Biochemist: The target is the peptide maturation system acyl carrier-related protein from Paenibacillus.

Target sequence: MDLDQVREEINEIVFDVMGMDKNKLKDENYFYEDLLGEAMQFSPRDLLVLFVHIEERLQIQIPEADILNGCFNSLDRIHSTVCRIIQEKRIKELV

Starting nanobody: QVQLAETGGGLVQPGGARTLSCAASESGGRFLVMGWYRQAPGKPRELVAEIFIPGATTYGDSLKGRFTISRDNAANTVNLQMNNLAPEDTALYYCNALVYRRGKFKEYWGQGTQVTVSS

Co-folded model of the target and the binder:
């Protein structure tokens, strides 16, 4: 997957799972918002569903350490974590 | 099948405290959300608290601050600390788990443990 398209792919997953307004997902003010907070209102159940769909649709495995360090705190943190994982997977496949 | 085993219910004085514990029969790992619901006689079942990972928790309305959910060792056990209990907290408390297995989400319920706050 092209790293430049990771944000769009994550936004499509969030739209499919949560039904969240695509304009809100593109807004930089919401990109950094706490997913469990008042503006985004995700629940722990929503985070589990999102986590599973991200791993399945992007064919990646998110390390437990990243999850415990706040990978699912915001769309920004998810994006940066996923980009790192995809880049590391590309490097391993070239060897 | 996941089996949920609840402990910690019983009779408690007003203003008292109690800890409920729930253990899952098999590891759900990071793919498991656990929580507590309660049902008082004649009322619908309502959310008390749920947890995905440490720091990713939600509480029912007006329960945050009095009730605290936490996960213990490898995330197969959750605890609910209940403080400053009042008669309106009298209910059957159910452990709940949402598990992802074999491409599907499945929900499991415990049999419930009674908490009774004397009036």
């Amino acid at each position: 997957m092209d790293l430049d398209q990771v944000r769009e792919e994550i936004n499509e997953i969030v739209f499919d799972v949560m039904g969240m307004d695509k304009n809100k997902l593109k807004d930089e003010n919401y990109f950094y918002e706490d997913l469990l907070g008042e503006a985004m209102q995700f629940s722990p159940r929503d985070l589990l569903v999102l986590f599973v769909h991200i791993e399945e649709r992007l064919q990646i495995q998110i390390p437990e350490a990243d999850i415990l360090n706040g990978c699912f705190n915001s769309l920004d943190r998810i994006h940066s974590t996923v980009c790192r994982i995809i880049q590391e997977k590309r490097i391993k496949e070239l060897v | 099948q996941v089996q949920l085993a609840e402990t910690g219910g019983g009779l408690v004085q007003p203003g008292g405290a109690r800890t409920l514990s729930c253990a899952a029969s098999e590891s759900g790992g990071r793919f498991l959300v656990m929580g507590w619901y309660r049902q008082a006689p004649g009322k619908p079942r309502e959310l008390v608290a749920e947890i995905f990972i440490p720091g990713a928790t939600t509480y029912g309305d007006s329960l945050k601050g009095r009730f605290t959910i936490s996960r213990d060792n490898a995330a197969n056990t959750v605890n609910l600390q209940m403080n400053n209990l009042a008669p309106e907290d009298t209910a059957l408390y159910y452990c709940n788990a949402l598990v992802y297995r074999r491409g599907k989400f499945k929900e499991y319920w415990g049999q419930g443990t009674q908490v009774t706050v004397s009036s």

Structural biologist: Every structure and binding outcome here is a computed prediction, not an experimental measurement.

Biochemist: Numbering the nanobody sequentially, what happens with Ala56 to Ser plus Thr58 to Leu in CDR2?

Structural biologist: Predicted binding is far weaker than for the starting design, our reference. Ala56 grazes the target's Leu36, Pro44 and Leu47, and Thr58 rests against Pro44. The variant has no reliable pose; added polarity or added bulk could be responsible.

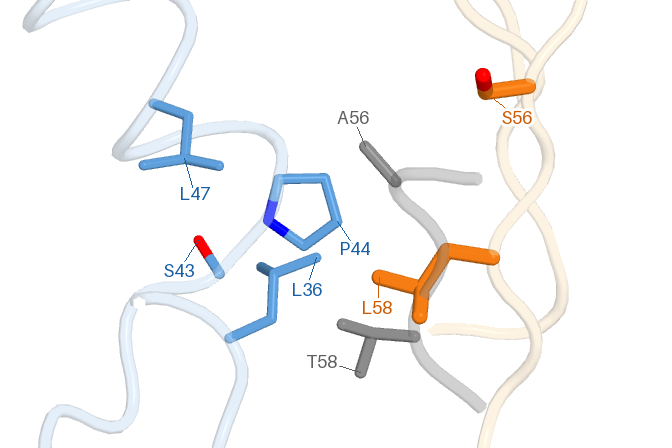
Ala56 to Ser and Thr58 to Leu near the target's Leu36, Pro44 and Leu47, with old side chains gray, new ones orange and target residues blue. These views use one predicted model apiece and draw its polar contacts as dashes; the discussion ignores those that don't recur across predictions.

Biochemist: What about Pro54 to Leu in CDR2 with Asn96 to Thr in CDR3?

Structural biologist: The pair gives much weaker predicted binding. Pro54 only brushes the target's Leu68, while Asn96 hydrogen-bonds to its Arg45. Shorter threonine may miss that bond, but no convincing complex emerges to show it.

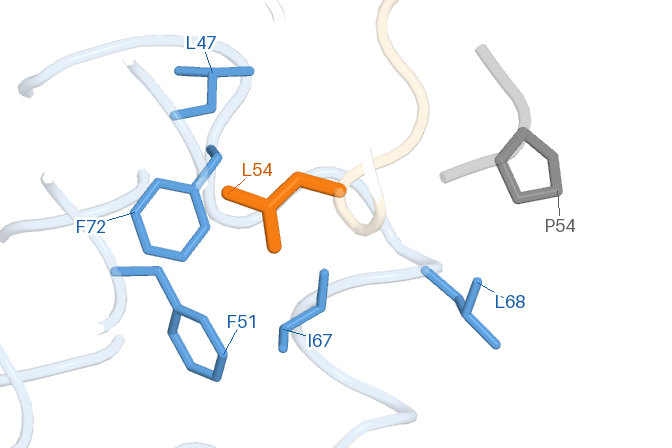
Pro54 to Leu, overlaid on the reference pose, near the target's Leu47, Ile67 and Leu68.

Biochemist: And Phe52 to Tyr in CDR2 with Phe105 to Trp in CDR3?

Structural biologist: Binding is predicted to be far weaker. Phe52 lies against the target's Pro44, Leu47 and Leu48, and Phe105 against its Leu48, Val49 and Val52. Larger, more polar rings may fit these greasy surfaces poorly, though their placement is uncertain.

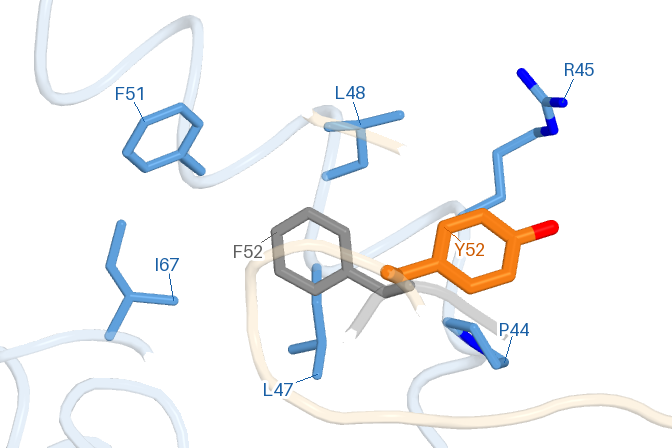
Phe52 to Tyr near the target's Pro44, Leu47 and Leu48.

Biochemist: How does Phe31 to Met in CDR1 fare with Leu98 to Ile in CDR3?

Structural biologist: Predicted binding becomes much weaker. Phe31 covers the target's Leu48, Phe51 and Glu55, and Leu98 meets its Arg45 and Leu48. Both replacements stay hydrophobic yet yield no dependable pose, suggesting that shape matters at one position or both.

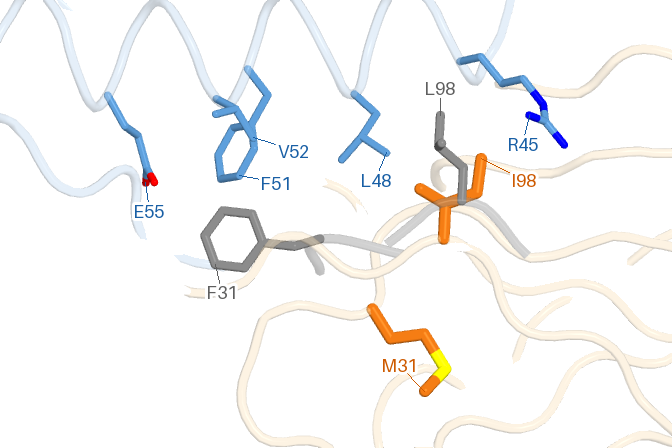
Phe31 to Met and Leu98 to Ile near the target's Arg45, Leu48 and Phe51.

Biochemist: What does Ala56 to Ile do alone?

Structural biologist: It makes predicted binding far weaker, with no settled pose. Alanine just reaches the target's Leu36, Pro44 and Leu47. Isoleucine suits them chemically, but may lack room with the loop as it stands.

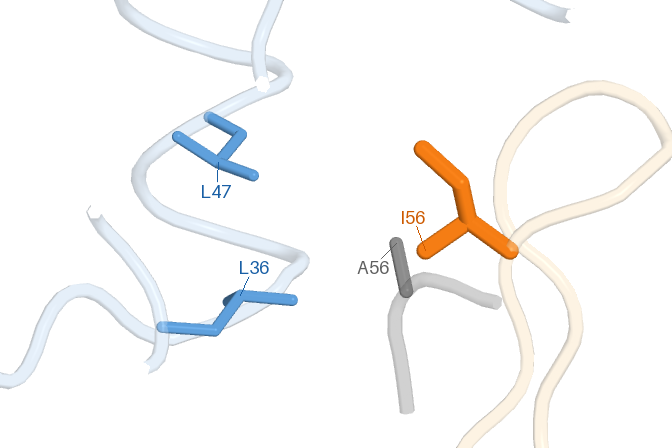
Ala56 to Ile beside the target's Leu36 and Leu47.

Biochemist: Take Thr57 to Met in CDR2 with Asn96 to Trp.

Structural biologist: Much weaker binding is predicted, and the docking is unreliable. Thr57 skims the target's Leu36 and Pro44. Bulky tryptophan is unlikely to reproduce Asn96's hydrogen bond to target Arg45, but either mutation could be at fault.

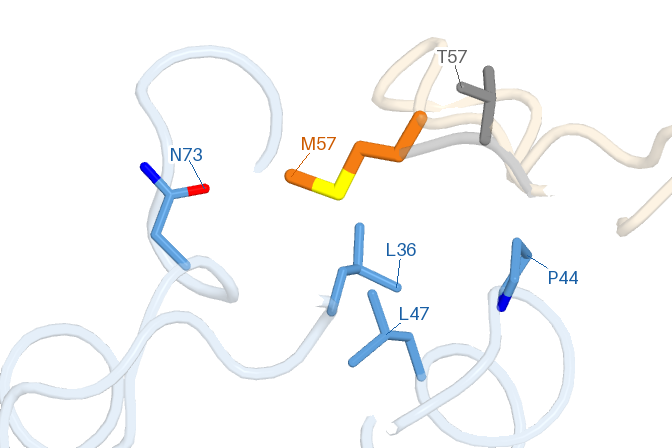
Thr57 to Met, overlaid on the reference pose, near the target's Leu36 and Pro44.

Biochemist: And Phe52 to Tyr by itself?

Structural biologist: Predicted binding is again far weaker, with no trustworthy pose. Tyrosine adds only a hydroxyl, which may be crowded or left without a partner around the target's nonpolar Pro44, Leu47 and Leu48.

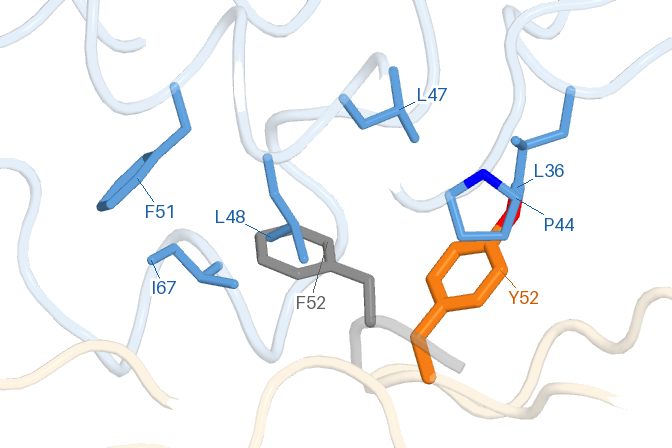
Phe52 to Tyr among the target's Pro44, Leu47, Leu48 and Phe51.

Biochemist: What about Arg30 to Val with Phe31 to Tyr, both in CDR1?

Structural biologist: Together they leave predicted binding much weaker. Arg30 leans on the target's Phe51 and forms a salt bridge with its Glu55, which valine cannot do. Tyrosine also brings a hydroxyl to Phe31's largely hydrophobic site. Without a firm pose, I cannot separate the effects.

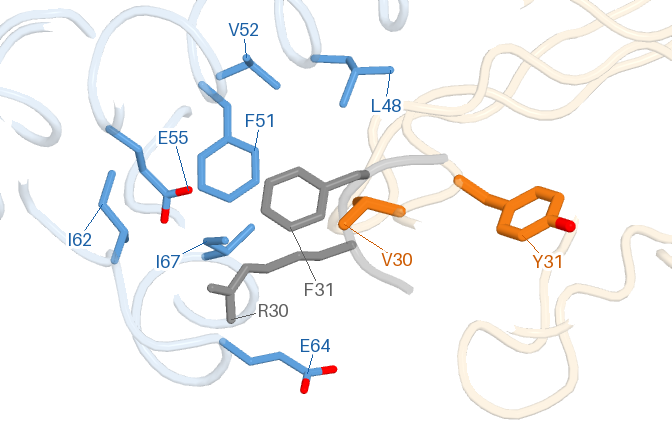
Arg30 to Val and Phe31 to Tyr, overlaid on the reference pose, near the target's Leu48, Phe51 and Glu55.

Biochemist: What comes of Thr58 to Gly?

Structural biologist: Predicted binding is stronger, and this variant becomes the reference. Threonine presses against the target's Pro44, whereas glycine scarcely meets it. Added contact therefore isn't the explanation; losing the side chain may relieve crowding or let the backbone relax.

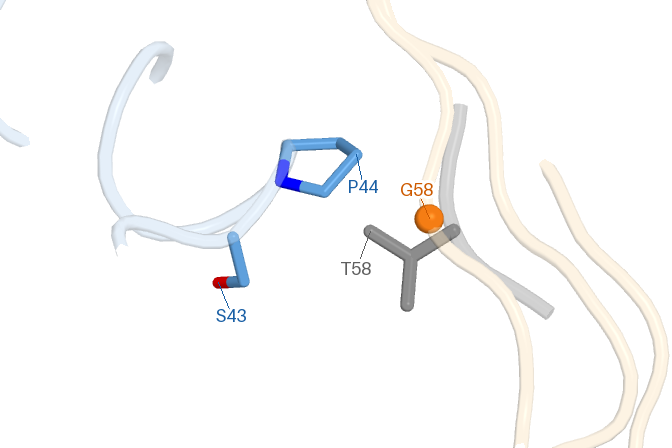
Thr58 to Gly beside the target's Ser43 and Pro44.

Biochemist: With Gly58 in place, how does Glu50 to Tyr in CDR2 do?

Structural biologist: Its predicted binding is far weaker. Glu50 sits against the target's Pro44 and Arg45 and forms a salt bridge with the arginine. Tyrosine removes the charge and adds bulk, plausibly why no clear pose remains.

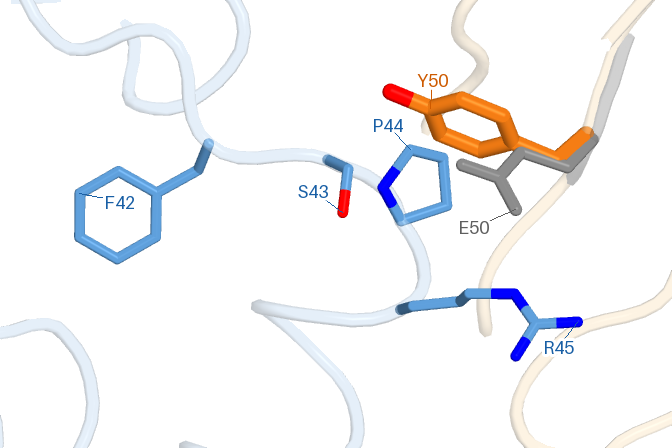
Glu50 to Tyr, overlaid on the reference pose, near the target's Pro44 and Arg45.

Biochemist: And Arg102 to Gly in CDR3?

Structural biologist: Predicted binding is essentially unchanged, so the reference keeps Arg102. Neither residue makes lasting contact with the target, which probably explains the tolerance.

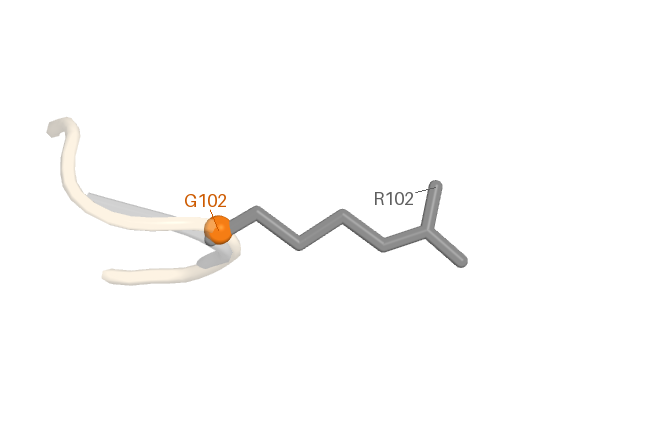
Arg102 to Gly, with no target residue near enough to draw.

Biochemist: What about Arg30 to Gln with Phe105 to Leu?

Structural biologist: Binding is predicted to be much weaker. In this reference, Arg30 pairs with the target's Glu55 and hydrogen-bonds to its Ile62 backbone; neutral glutamine holds neither. Leu105 still meets target Leu48, Val49 and Val52, but the binder's Tyr100 loses its hydrogen bond to target Glu56. The lost polar contacts are a likely cause, though both mutations may contribute.

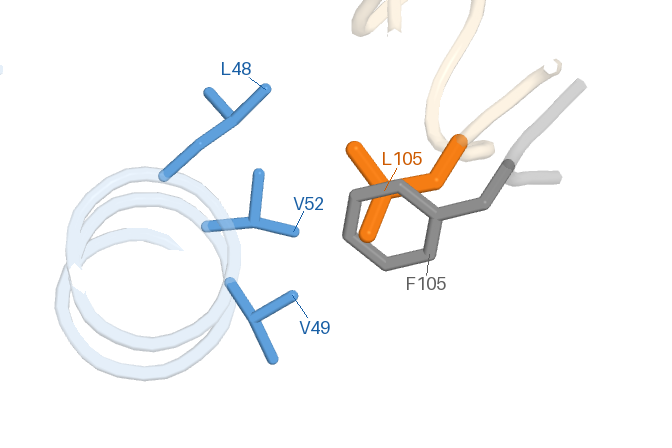
Phe105 to Leu against the target's Leu48, Val49 and Val52.

Biochemist: How about Glu50 to Ile?

Structural biologist: Far weaker binding is predicted, without a credible pose. Isoleucine, like tyrosine, cannot form the salt bridge with the target's Arg45. Two such different shapes faring alike suggests the negative charge matters.

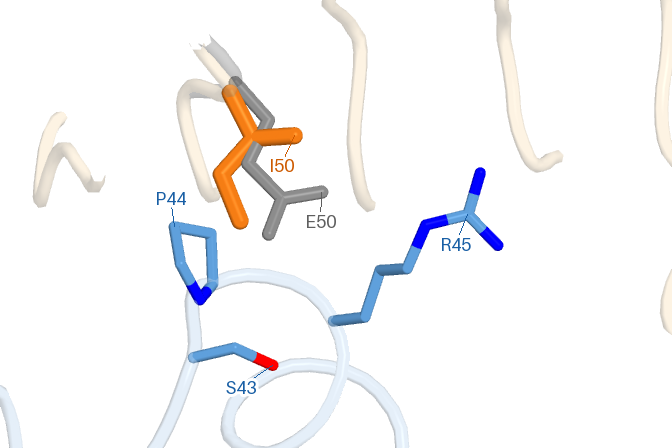
Glu50 to Ile, overlaid on the reference pose, near the target's Pro44 and Arg45.

Biochemist: Consider Ile51 to Ala in CDR2 with Tyr100 to Gln in CDR3.

Structural biologist: Predicted binding is much weaker, and the pose is unresolved. Ile51 hardly reaches the target's Pro44 but may support its own loop. Tyr100 lies against target Val52 and Glu56, hydrogen-bonding to the latter; glutamine can make such bonds but lacks the ring and reach.

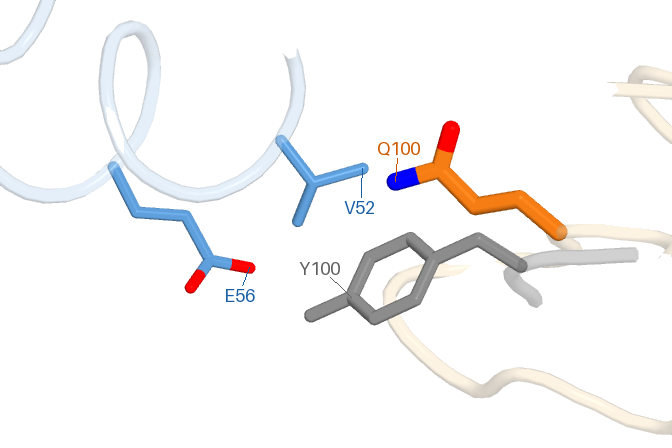
Tyr100 to Gln, overlaid on the reference pose, near the target's Val52 and Glu56.

Biochemist: And Ile51 to Val with Phe105 to Val?

Structural biologist: That also gives far weaker predicted binding and no reliable complex. Valine may be too short to span the target's Leu48, Val49 and Val52 as Phe105 does, although trimming Ile51 could matter too.

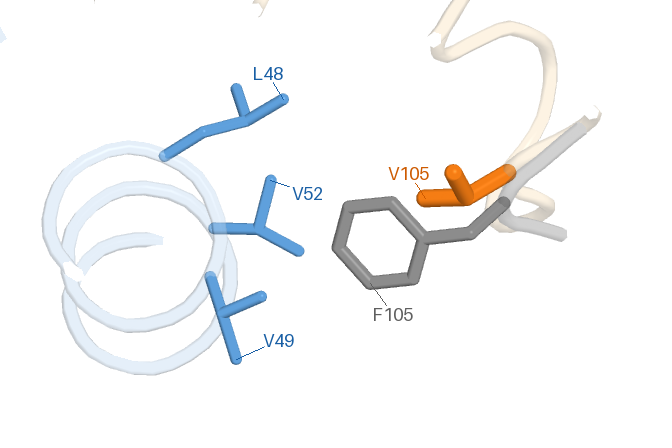
Phe105 to Val, overlaid on the reference pose, near the target's Leu48, Val49 and Val52.

Biochemist: What does Arg30 to Val do alone?

Structural biologist: It leaves predicted binding much weaker and the docking uncertain. Valine offers nothing polar to the target's Glu55 or Ile62 backbone. This single mutation supports a need for arginine's long, charged side chain.

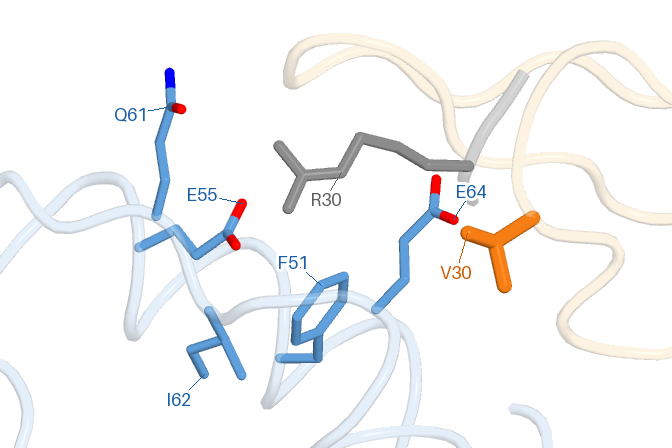
Arg30 to Val near the target's Phe51, Glu55 and Ile62.

Biochemist: And Phe52 to Lys?

Structural biologist: Predicted binding is far weaker, with no firm pose. In this reference, Phe52 nestles among the target's Pro44, Leu47, Leu48 and Ile67. Lysine would bring a charge there, so, as with tyrosine, the site seems to resist polarity.

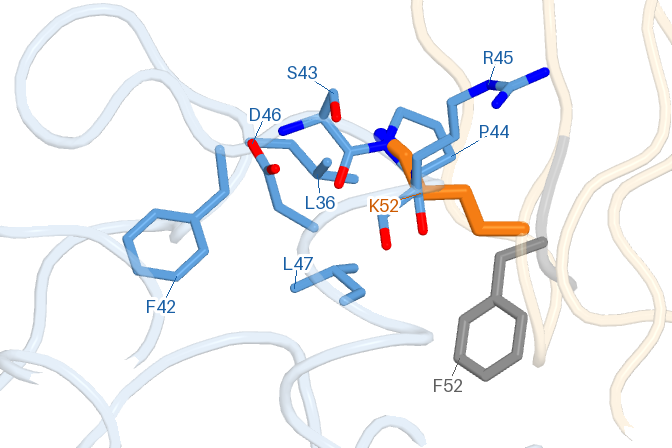
Phe52 to Lys, overlaid on the reference pose, near the target's Pro44, Arg45 and Leu47.

Biochemist: What about Pro54 to Phe with Ala56 to Ile?

Structural biologist: Stronger binding is predicted, making this the new reference. Where proline only brushes the target's Leu68, Phe54 contacts a hydrophobic patch of Leu47, Leu48, Phe51, Ile67 and Phe72. Ile56 turns alanine's glancing contact with target Pro44 into close packing.

The binder also shifts. Its Leu32 gains target Leu48, Phe51 and Val52, while its Phe31 leaves target Phe51 and its Val33 leaves Pro44 and Arg45. Burying the new ring probably helps, but no variant isolates it. Ile56 alone weakens predicted binding in the starting design, so Phe54, Gly58 or the shift may be what accommodates it.

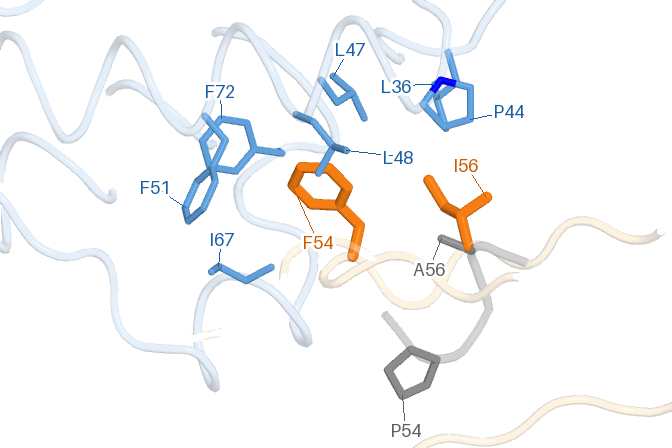
Pro54 to Phe and Ala56 to Ile, with the old binder overlaid on the new pose, near the target's Pro44, Leu47, Phe51, Ile67 and Phe72.

Biochemist: And Lys104 to Arg in CDR3?

Structural biologist: Predicted binding stays about the same, and the reference keeps Lys104. The charge is conserved, and neither side chain steadily engages the target.

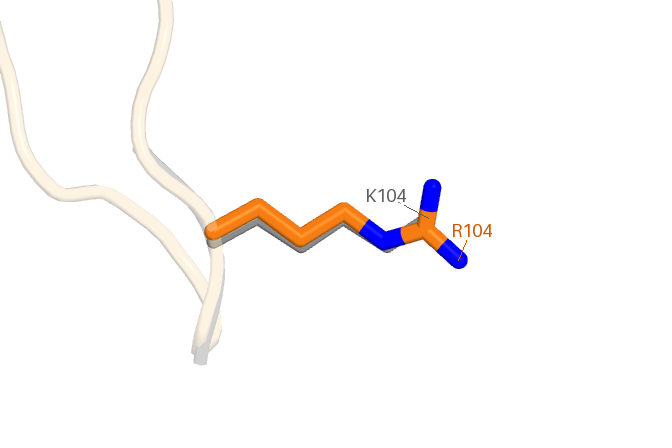
Lys104 to Arg, with no target residue within drawing range.

Biochemist: Which design is best overall?

Structural biologist: The one carrying Pro54 to Phe, Ala56 to Ile and Thr58 to Gly. Its predicted binding is far stronger than the starting design's, and its interface is modelled with confidence.

Final sequence: QVQLAETGGGLVQPGGARTLSCAASESGGRFLVMGWYRQAPGKPRELVAEIFIFGITGYGDSLKGRFTISRDNAANTVNLQMNNLAPEDTALYYCNALVYRRGKFKEYWGQGTQVTVSS

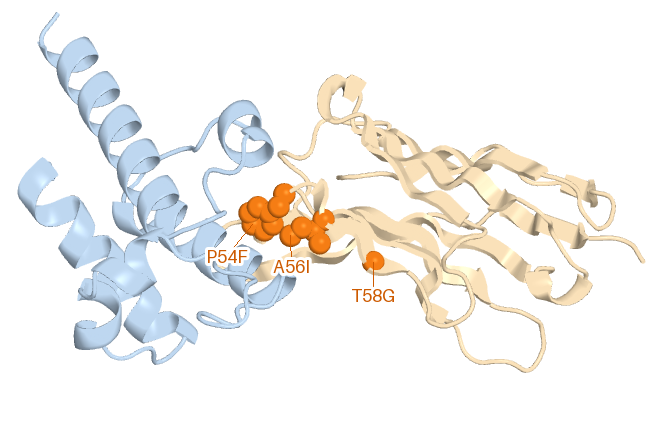
The final complex, with the target pale blue, the binder pale orange and side chains that differ from the start as orange spheres.

Biochemist: So what does this target want from a binder?

Structural biologist: The predictions favor a hydrophobic center with matched polar contacts around it. The binder's Leu32, Phe52, Ile53, Phe54, Ile56 and Phe105 together cover the target's Pro44, Leu47, Leu48, Phe51, Val52, Ile67 and Phe72. Glycine is preferred to threonine at binder position 58.

Around that center, the binder's Arg30 supplies a positive charge for target Glu55 and a hydrogen bond to the Ile62 backbone, and its Glu50 a negative charge for target Arg45. Its Tyr100 hydrogen-bonds to target Glu56, and its framework Asn73 to target Glu64.

The predictions argue against removing either salt bridge, putting a hydroxyl or charge at binder position 52, or enlarging position 56 to isoleucine with its neighbors unchanged.